# Substitutions in an antibody Fv directed at CysO

The target is the archaeal sulfur carrier protein CysO: MVIVRLATPLRKFSGGKPEIKTEGSTVREVIDNIEAKSPGFADKILDDSDIKQFINIFHNNEDIRFQKGIDTEIKPDDVLSILPAVSGG

The starting Fv, numbered sequentially along each chain, is: VH: QVQLQQPGAELVKPGASVKLSCKASGYTSTDAYMHWVKQRPGRGLEWIGRIIVEIGVPAYNEKFKSKATLQVDKPSSTAYMQLSSLTSEDSAVYYCARMEIDEYGGFEYWGQGTTLTVSS VL: QAVVTQESALTTSPGETVTLTCRSSTGIVISDAYVNWVQEKPDHLFTGLIGGTSNRLPGVPARFSGSLIGDKAALTITGGQTEDEAIYFCALGYDQTWVFGGGTKLTVL

Backbone model:
């Protein structure tokens, strides 16, 4: 299970909770699994199947842009944090 | 109401390090950025960096990457900026500013600033 | 690093509308950035006014508005008041970093 931390503007997709647990072996799969349970999530995060310019995703506190981006591999008990890159979005 | 408390002044010697504090109160969420800003007379404002309060991940102005280290201690609601290898160029007023992660996206709350003097 | 340019000083009168501008001189397209506006009053009293280019922060008077005009960001004060005499900074947010402008001193006579 992967721990996914959502910033306040995204918590409508976690039932108001700051964290949810989900399955997925890549960032893409985690996003797809959240979307399946909470429709509309992908539209907030993705632009044409890639991460929106103003959305940051951190895998174990490292920006996934310095890893494999949306295809970044995730191990059990890893932490994803998803939040706006600059406030105002 | 959010308030940011900073020490009024710090006096340090060249070559030393200093750790400036910014204690937040009155907020309802840890979903925020804490920004740090340098002001010298006649030189306007310089953005040093920010830290994501909830996860402690910093981002820096390239100019300050080797000078400043940002940290946050969530239990005490205190953000810190450590400045290393101090020189007279580091003498300035340093502000923290809190930006809520919300629909507004502004530098909404500011500390009163810490005046850092680097002197022999 | 980008250079953000503002008017050095502007003068207005109570009741008049004044517009302060902010632009990058080094290649940031203003529509690709978030623009924030901050007011500094005497003795280092800083207050946020505008976030996200046009979003008035809670408690900020309705006379303050942010917008884009051409290749510039703008802060408009509609019906300025004597207490609006201050220094106004814009900041451009781009790719996780921020750059402040040099500030505009607004005098209200």
């Amino acid at each position: 299970m992967v721990i996914v931390r959502l910033a306040t503007p995204l918590r409508k997709f976690s039932g108001g909770k700051p964290e949810i647990k989900t399955e997925g072996s890549t960032v893409r799969e985690v996003i797809d699994n959240i979307e399946a349970k909470s429709p509309g999530f992908a539209d907030k995060i993705l632009d044409d199947s890639d991460i929106k310019q103003f959305i940051n995703i951190f895998h174990n506190n490292e920006d996934i842009r310095f890893q494999k981006g949306i295809d970044t591999e995730i191990k059990p008990d890893d932490v994803l944090s998803i939040l706006p890159a600059v406030s105002g979005g | 109401q959010v308030q940011l408390q900073q020490p009024g002044a710090e006096l340090v010697k060249p070559g030393a390090s200093v750790k400036l504090s910014c204690k937040a109160s009155g907020y309802t969420s840890t979903d925020a950025y804490m920004h740090w800003v340098k002001q010298r007379p006649g030189r306007g404002l310089e953005w040093i960096g920010r830290i994501i309060v909830e996860i402690g991940v910093p981002a820096y102005n390239e100019k300050f990457k080797s000078k400043a280290t940002l940290q946050v201690d969530k239990p005490s609601s205190t953000a810190y900026m450590q400045l290393s290898s101090l020189t007279s160029e580091d003498s300035a007023v340093y502000y923290c500013a809190r930006m809520e992660i919300d629909e507004y996206g502004g530098f909404e709350y500011w500390g009163q600033g810490t005046t850092l003097t680097v002197s022999s | 690093q980008a250079v953000v340019t503002q008017e050095s000083a502007l003068t207005t009168s109570p009741g008049e509308t004044v517009t302060l501008t902010c632009r990058s001189s080094t290649g940031i397209v203003i529509s690709d950035a978030y623009v924030n506006w901050v007011q500094e009053k005497p003795d280092h009293l800083f207050t946020g006014l505008i976030g996200g280019t046009s979003n008035r922060l809670p408690g900020v008077p309705a006379r303050f508005s942010g917008s884009l005009i051409g290749d510039k960001a703008a802060l408009t004060i509609t019906g300025g008041q004597t207490e609006d005499e201050a220094i106004y900074f814009c900041a451009l947010g781009y790719d996780q970093t921020w750059v402040f402008g040099g500030g505009t001193k607004l005098t209200v006579l």

All structures and binding outcomes here come from computational prediction rather than measurement.

## Light Q96M

Light Q96M leaves predicted binding unchanged. In CDR-L3, glutamine hydrogen-bonds to target N56 and D63, whereas methionine only grazes them. Those bonds appear dispensable, although a new contact between heavy Y33 and target L83 may compensate. The starting design remains the parent sequence.

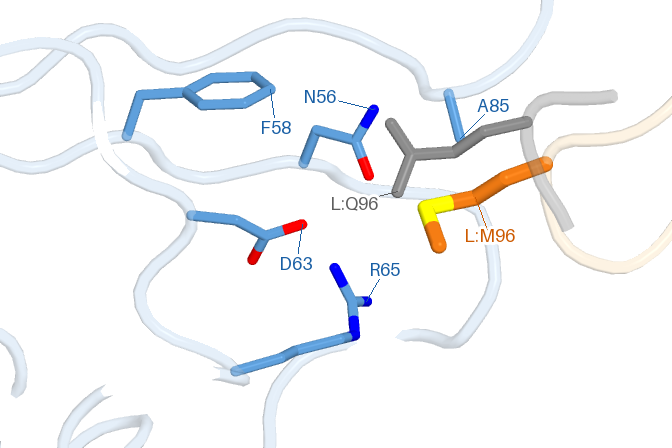
Light Q96M near target N56, D63 and R65, with the old side chain gray, the new one orange and target residues blue. Only one of the repeated predictions is pictured each time, with dashes for its possible hydrogen bonds; the description keeps to bonds found in a majority of the models.

## Heavy M99V

Heavy M99V is predicted to strengthen binding. The CDR-H3 methionine rests against target S87, while valine only brushes S87 and G88. Reduced contact does not explain the gain, but a compact side chain may leave more room for the target's C-terminal tail. This variant becomes the parent sequence.

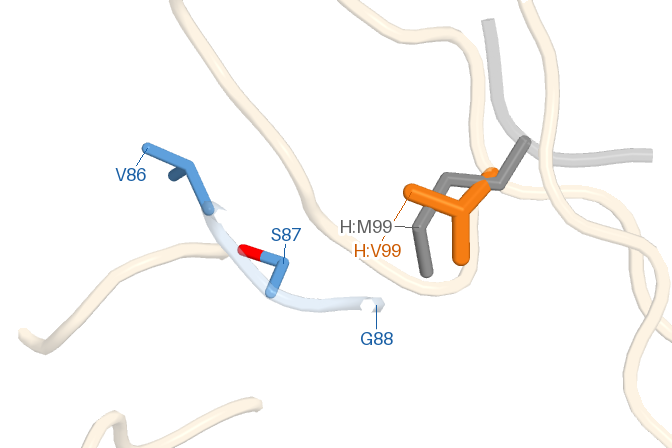
Heavy M99V beside target V86, S87 and G88.

## Heavy V57T/light Q96R

Predicted binding is improved by heavy V57T/light Q96R. In CDR-H2, threonine preserves valine's contact with target F58, and its hydroxyl allows a hydrogen bond to the target N61 backbone. Light R96 gives up glutamine's bond to target D63 but bonds to target N56 and the backbone of Q53 and I55. It also lies against target R65, despite their like charges. Either substitution could account for the gain, and both are carried forward.

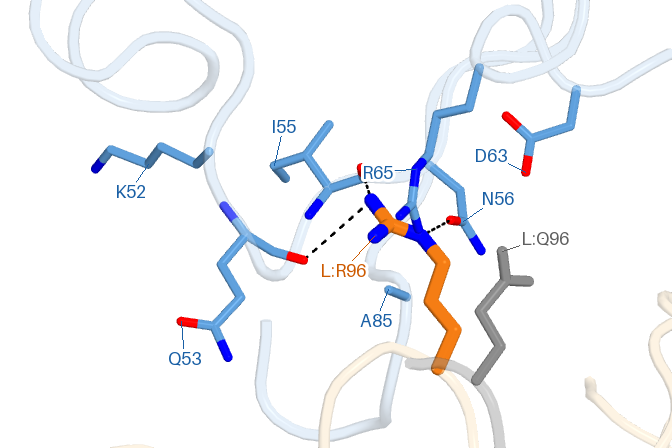
Light Q96R among target Q53, I55, N56, D63 and R65.

## Heavy I101W

Heavy I101W is predicted to weaken binding greatly. The CDR-H3 isoleucine fits against target P9 and P84, but tryptophan meets A7 and L83 instead. Heavy D31 also loses its contact with target A7 and its bond to the T8 backbone, suggesting that the bulky ring disturbs neighboring interactions. The parent sequence keeps isoleucine.

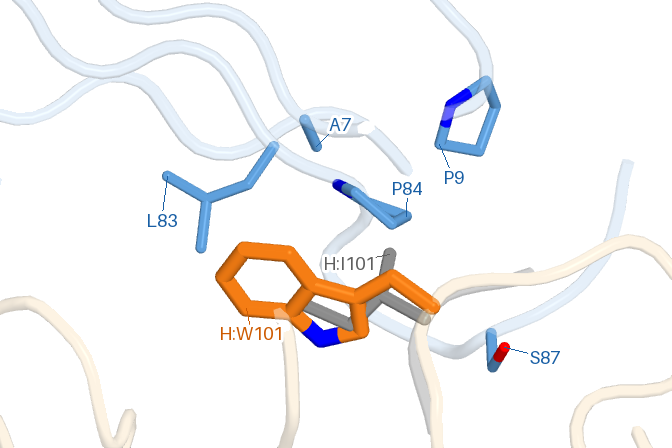
Heavy I101W with target A7, P9, L83 and P84.

## Light R96F

With light R96F, predicted binding is sharply reduced. Phenylalanine still touches target R65 but cannot make arginine's hydrogen bonds. The Fv shifts on the target, and heavy Y33 loses interactions with target N56, L83 and A85. Since methionine was tolerated earlier, the rigid ring may matter as well as the lost polarity. Arginine stays.

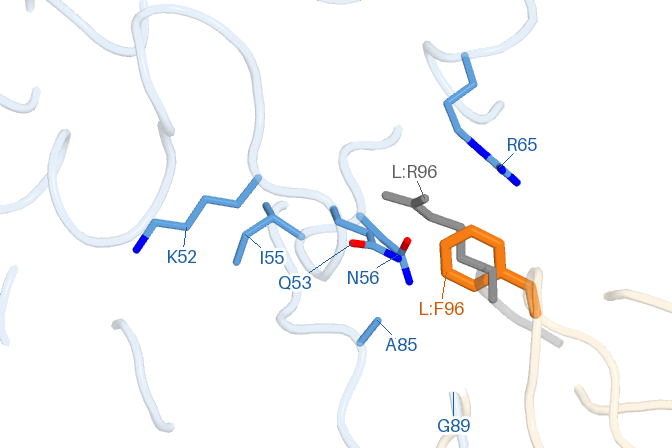
Light R96F near target Q53, I55, N56 and R65.

## Light D32N

Light D32N is predicted to be harmless. The CDR-L1 aspartate makes a backbone hydrogen bond with target Q53, whereas asparagine only skims Q53 and F54. Neither that bond nor the charge seems essential, and the parent sequence is retained.

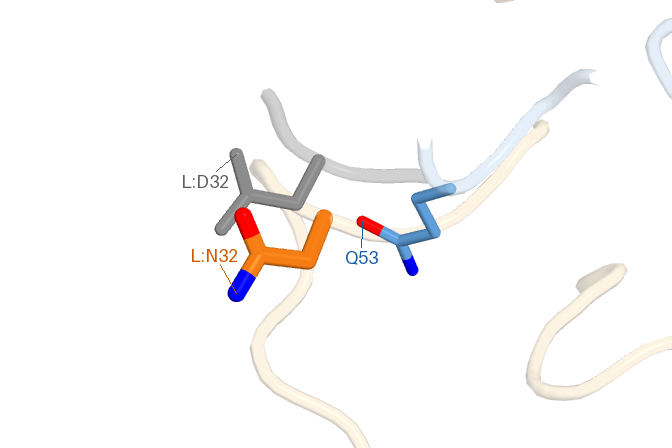
Light D32N beside target Q53.

## Light D95N

Predicted binding is also unchanged by light D95N. Neutralizing this CDR-L3 residue removes a salt bridge to target R65, leaving a faint contact with Q53. The bridge may contribute little, or a new backbone bond from heavy G105 to target S87 may offset its loss. The substitution is not adopted.

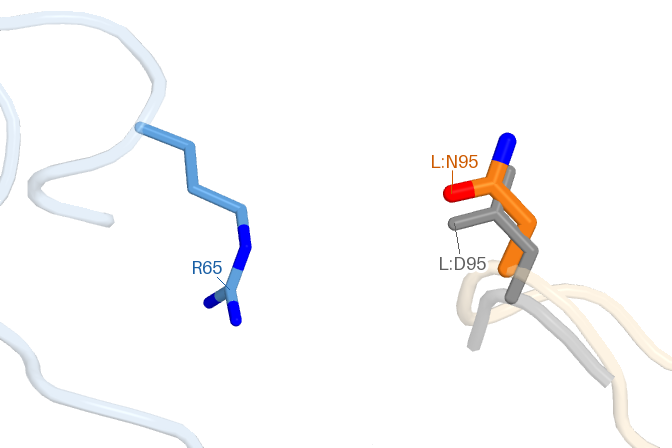
Light D95N beside target R65.

## Heavy I52V

Heavy I52V is predicted to be helpful. Shortening this CDR-H2 side chain preserves contact with target F58 but gives up L83. Elsewhere, light Y94 gains contact with target Q53, while heavy Y33 loses interactions with target L83 and A85. These exchanges offer no clear explanation for the gain. Valine enters the parent sequence.

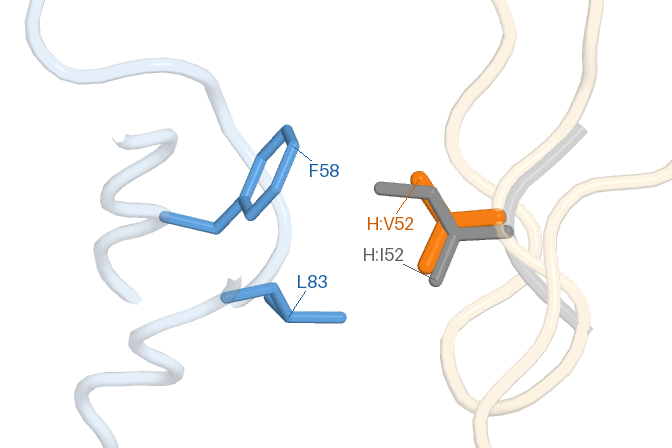
Heavy I52V next to target F58 and L83.

## Light R96Q/T97R

Light R96Q/T97R is predicted to weaken binding. Glutamine keeps the hydrogen bond to target N56 but loses the bonds to the Q53 and I55 backbone and the contact with R65. Neither residue at light 97 consistently reaches the target. Glutamine's shorter reach is a plausible cause, though the pair cannot establish it. Neither substitution is kept.

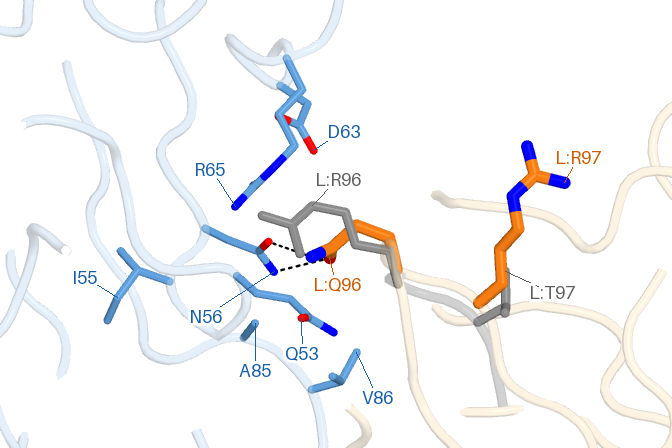
Light R96Q/T97R near target Q53, I55, N56 and R65.

## Heavy Y33A/D102S

Predicted binding falls steeply with heavy Y33A/D102S. In CDR-H1, tyrosine lies against target P84 and A85 and hydrogen-bonds to N56 and the P84 backbone, all of which alanine forfeits. Heavy 102, in CDR-H3, makes only glancing contacts as either residue. New interactions between heavy R50 and target G88 and G89 do not compensate. Losing tyrosine is the likelier cause, although it is not tested alone, and the parent sequence stands.

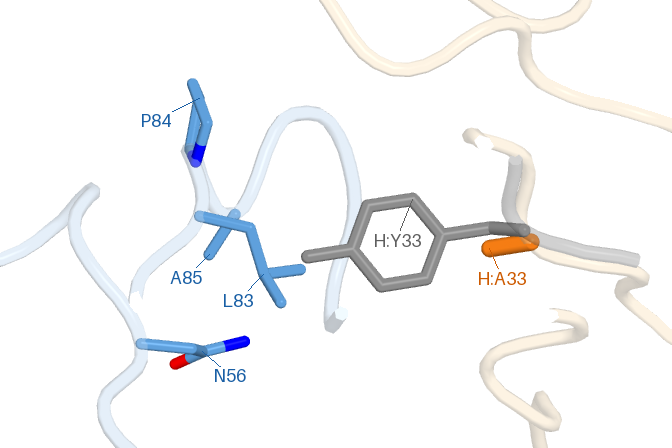
Heavy Y33A with target N56, L83, P84 and A85.

## Heavy F107T

Heavy F107T is predicted to strengthen binding. Neither side chain at this CDR-H3 position makes lasting contact with the target, so the effect is presumably indirect. The smaller residue may let the loops settle differently: heavy Y33 gains contact with target V86 and G89, and heavy R50 bonds to the G89 backbone. Threonine is carried forward.

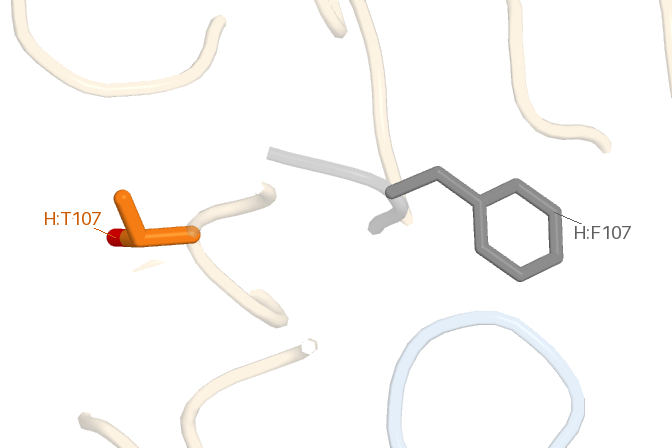
Heavy F107T, with the old binder laid onto the new pose and no target residue close enough to draw.

## Heavy D31R/Y33F

Heavy D31R/Y33F is predicted to be very harmful. The variant cannot be placed reliably on the target, so its contacts are unknown. In the parent sequence, heavy D31 of CDR-H1 hydrogen-bonds to target T8 and forms a salt bridge with R11, which arginine would probably repel. Phenylalanine lacks the hydroxyl available to heavy Y33 for hydrogen bonding. Either change could be responsible, and both are discarded.

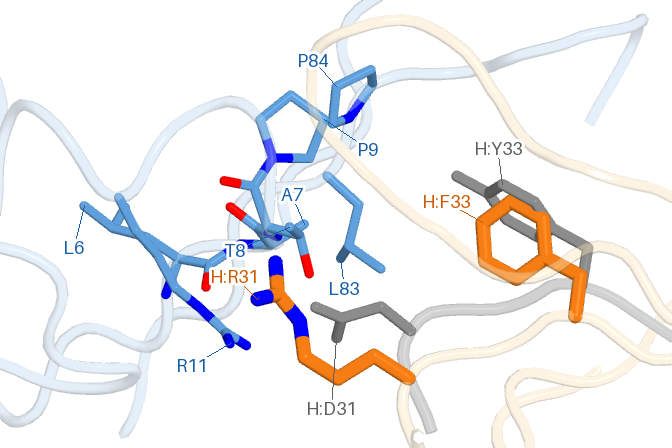
Heavy D31R/Y33F laid onto the earlier design's pose, near target A7, T8, R11 and P84.

## Light G52E/W98R

Predicted binding is improved by light G52E/W98R. In CDR-L2, glutamate just reaches target V86, where glycine had no stable contact. In CDR-L3, tryptophan rests against target S87 and bonds to its backbone, while arginine merely brushes it. The contacts explain neither the gain nor which substitution supplies it. Both join the parent sequence.

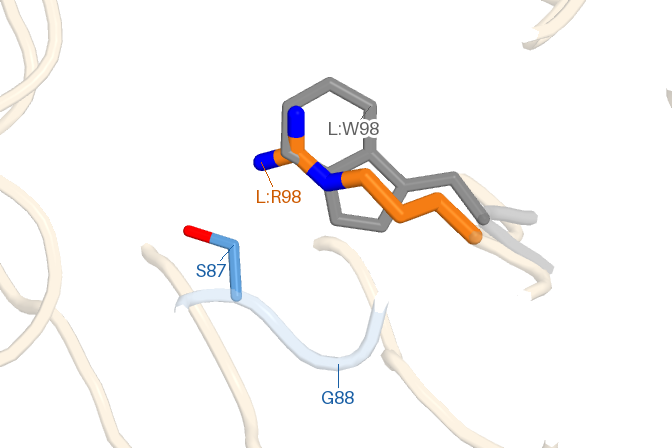
Light W98R beside target S87 and G88.

## Heavy G106P/light Y94F

Heavy G106P/light Y94F reduces predicted binding. Proline in CDR-H3 makes fuller contact with target V86 than glycine does, while phenylalanine in CDR-L3 loosens tyrosine's contact with target Q53. Either a stiffened backbone or the missing hydroxyl might outweigh the added packing. The parent sequence is retained.

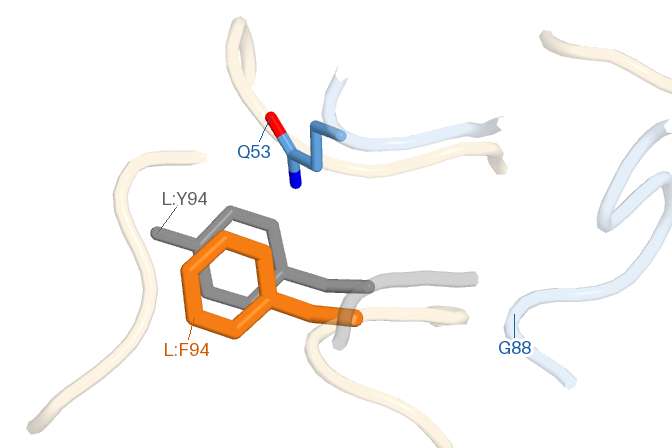
Light Y94F near target Q53 and G88.

## Heavy R50K/E103H

Heavy R50K/E103H has no appreciable effect on predicted binding. Lysine in CDR-H2 preserves arginine's hydrogen bond to the target G89 backbone, and histidine in CDR-H3 lies against target P9 as glutamate does. Both replacements seem able to fill the old roles, but neither is adopted.

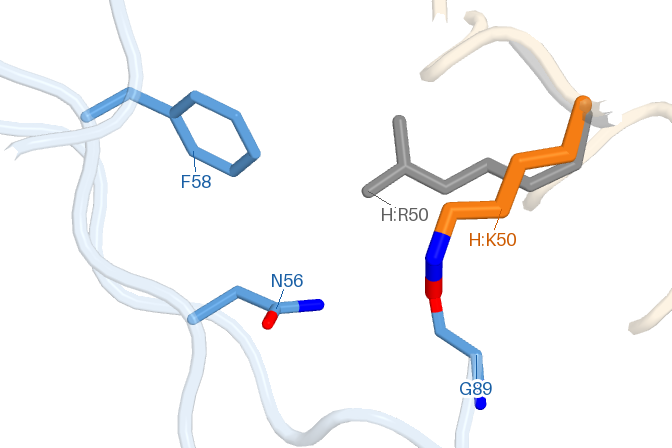
Heavy R50K with target N56, F58 and G89.

## The final design

The best design combines heavy I52V/V57T/M99V/F107T with light G52E/Q96R/W98R. Its interface is modeled with confidence, and its predicted binding is much stronger than that of the starting Fv.

Its sequence is: VH: QVQLQQPGAELVKPGASVKLSCKASGYTSTDAYMHWVKQRPGRGLEWIGRIVVEIGTPAYNEKFKSKATLQVDKPSSTAYMQLSSLTSEDSAVYYCARVEIDEYGGTEYWGQGTTLTVSS VL: QAVVTQESALTTSPGETVTLTCRSSTGIVISDAYVNWVQEKPDHLFTGLIGETSNRLPGVPARFSGSLIGDKAALTITGGQTEDEAIYFCALGYDRTRVFGGGTKLTVL

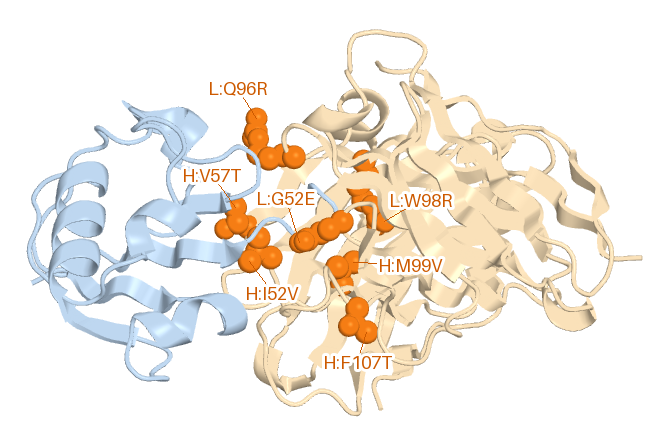
The final complex, with the target pale blue, the binder pale orange and side chains that differ from the start as orange spheres.

## What CysO wants from a binder

The predictions favor acidic residues at heavy 31 and 54, facing target R11 and R5, and tyrosine at heavy 33, combining packing near target A85 with hydrogen bonds to N56 and P84. Heavy 54 is never varied, and heavy 31 and 33 change only within pairs, so these preferences rest partly on contacts.

Modest side chains suit the hydrophobic surface: heavy V52, I55 and T57 surround target F58, heavy I101 meets target P9, L83 and P84, and heavy V99 touches target V86. Threonine is preferred to phenylalanine at heavy 107, away from the target. Arginine is favored at light 96, although in the final model it retains only its contact with target R65.

The predictions argue against tryptophan at heavy 101, phenylalanine at light 96, and changes that strip the hydrogen-bonding groups from heavy 31 and 33. The charges at light 32 and 95 each appear optional.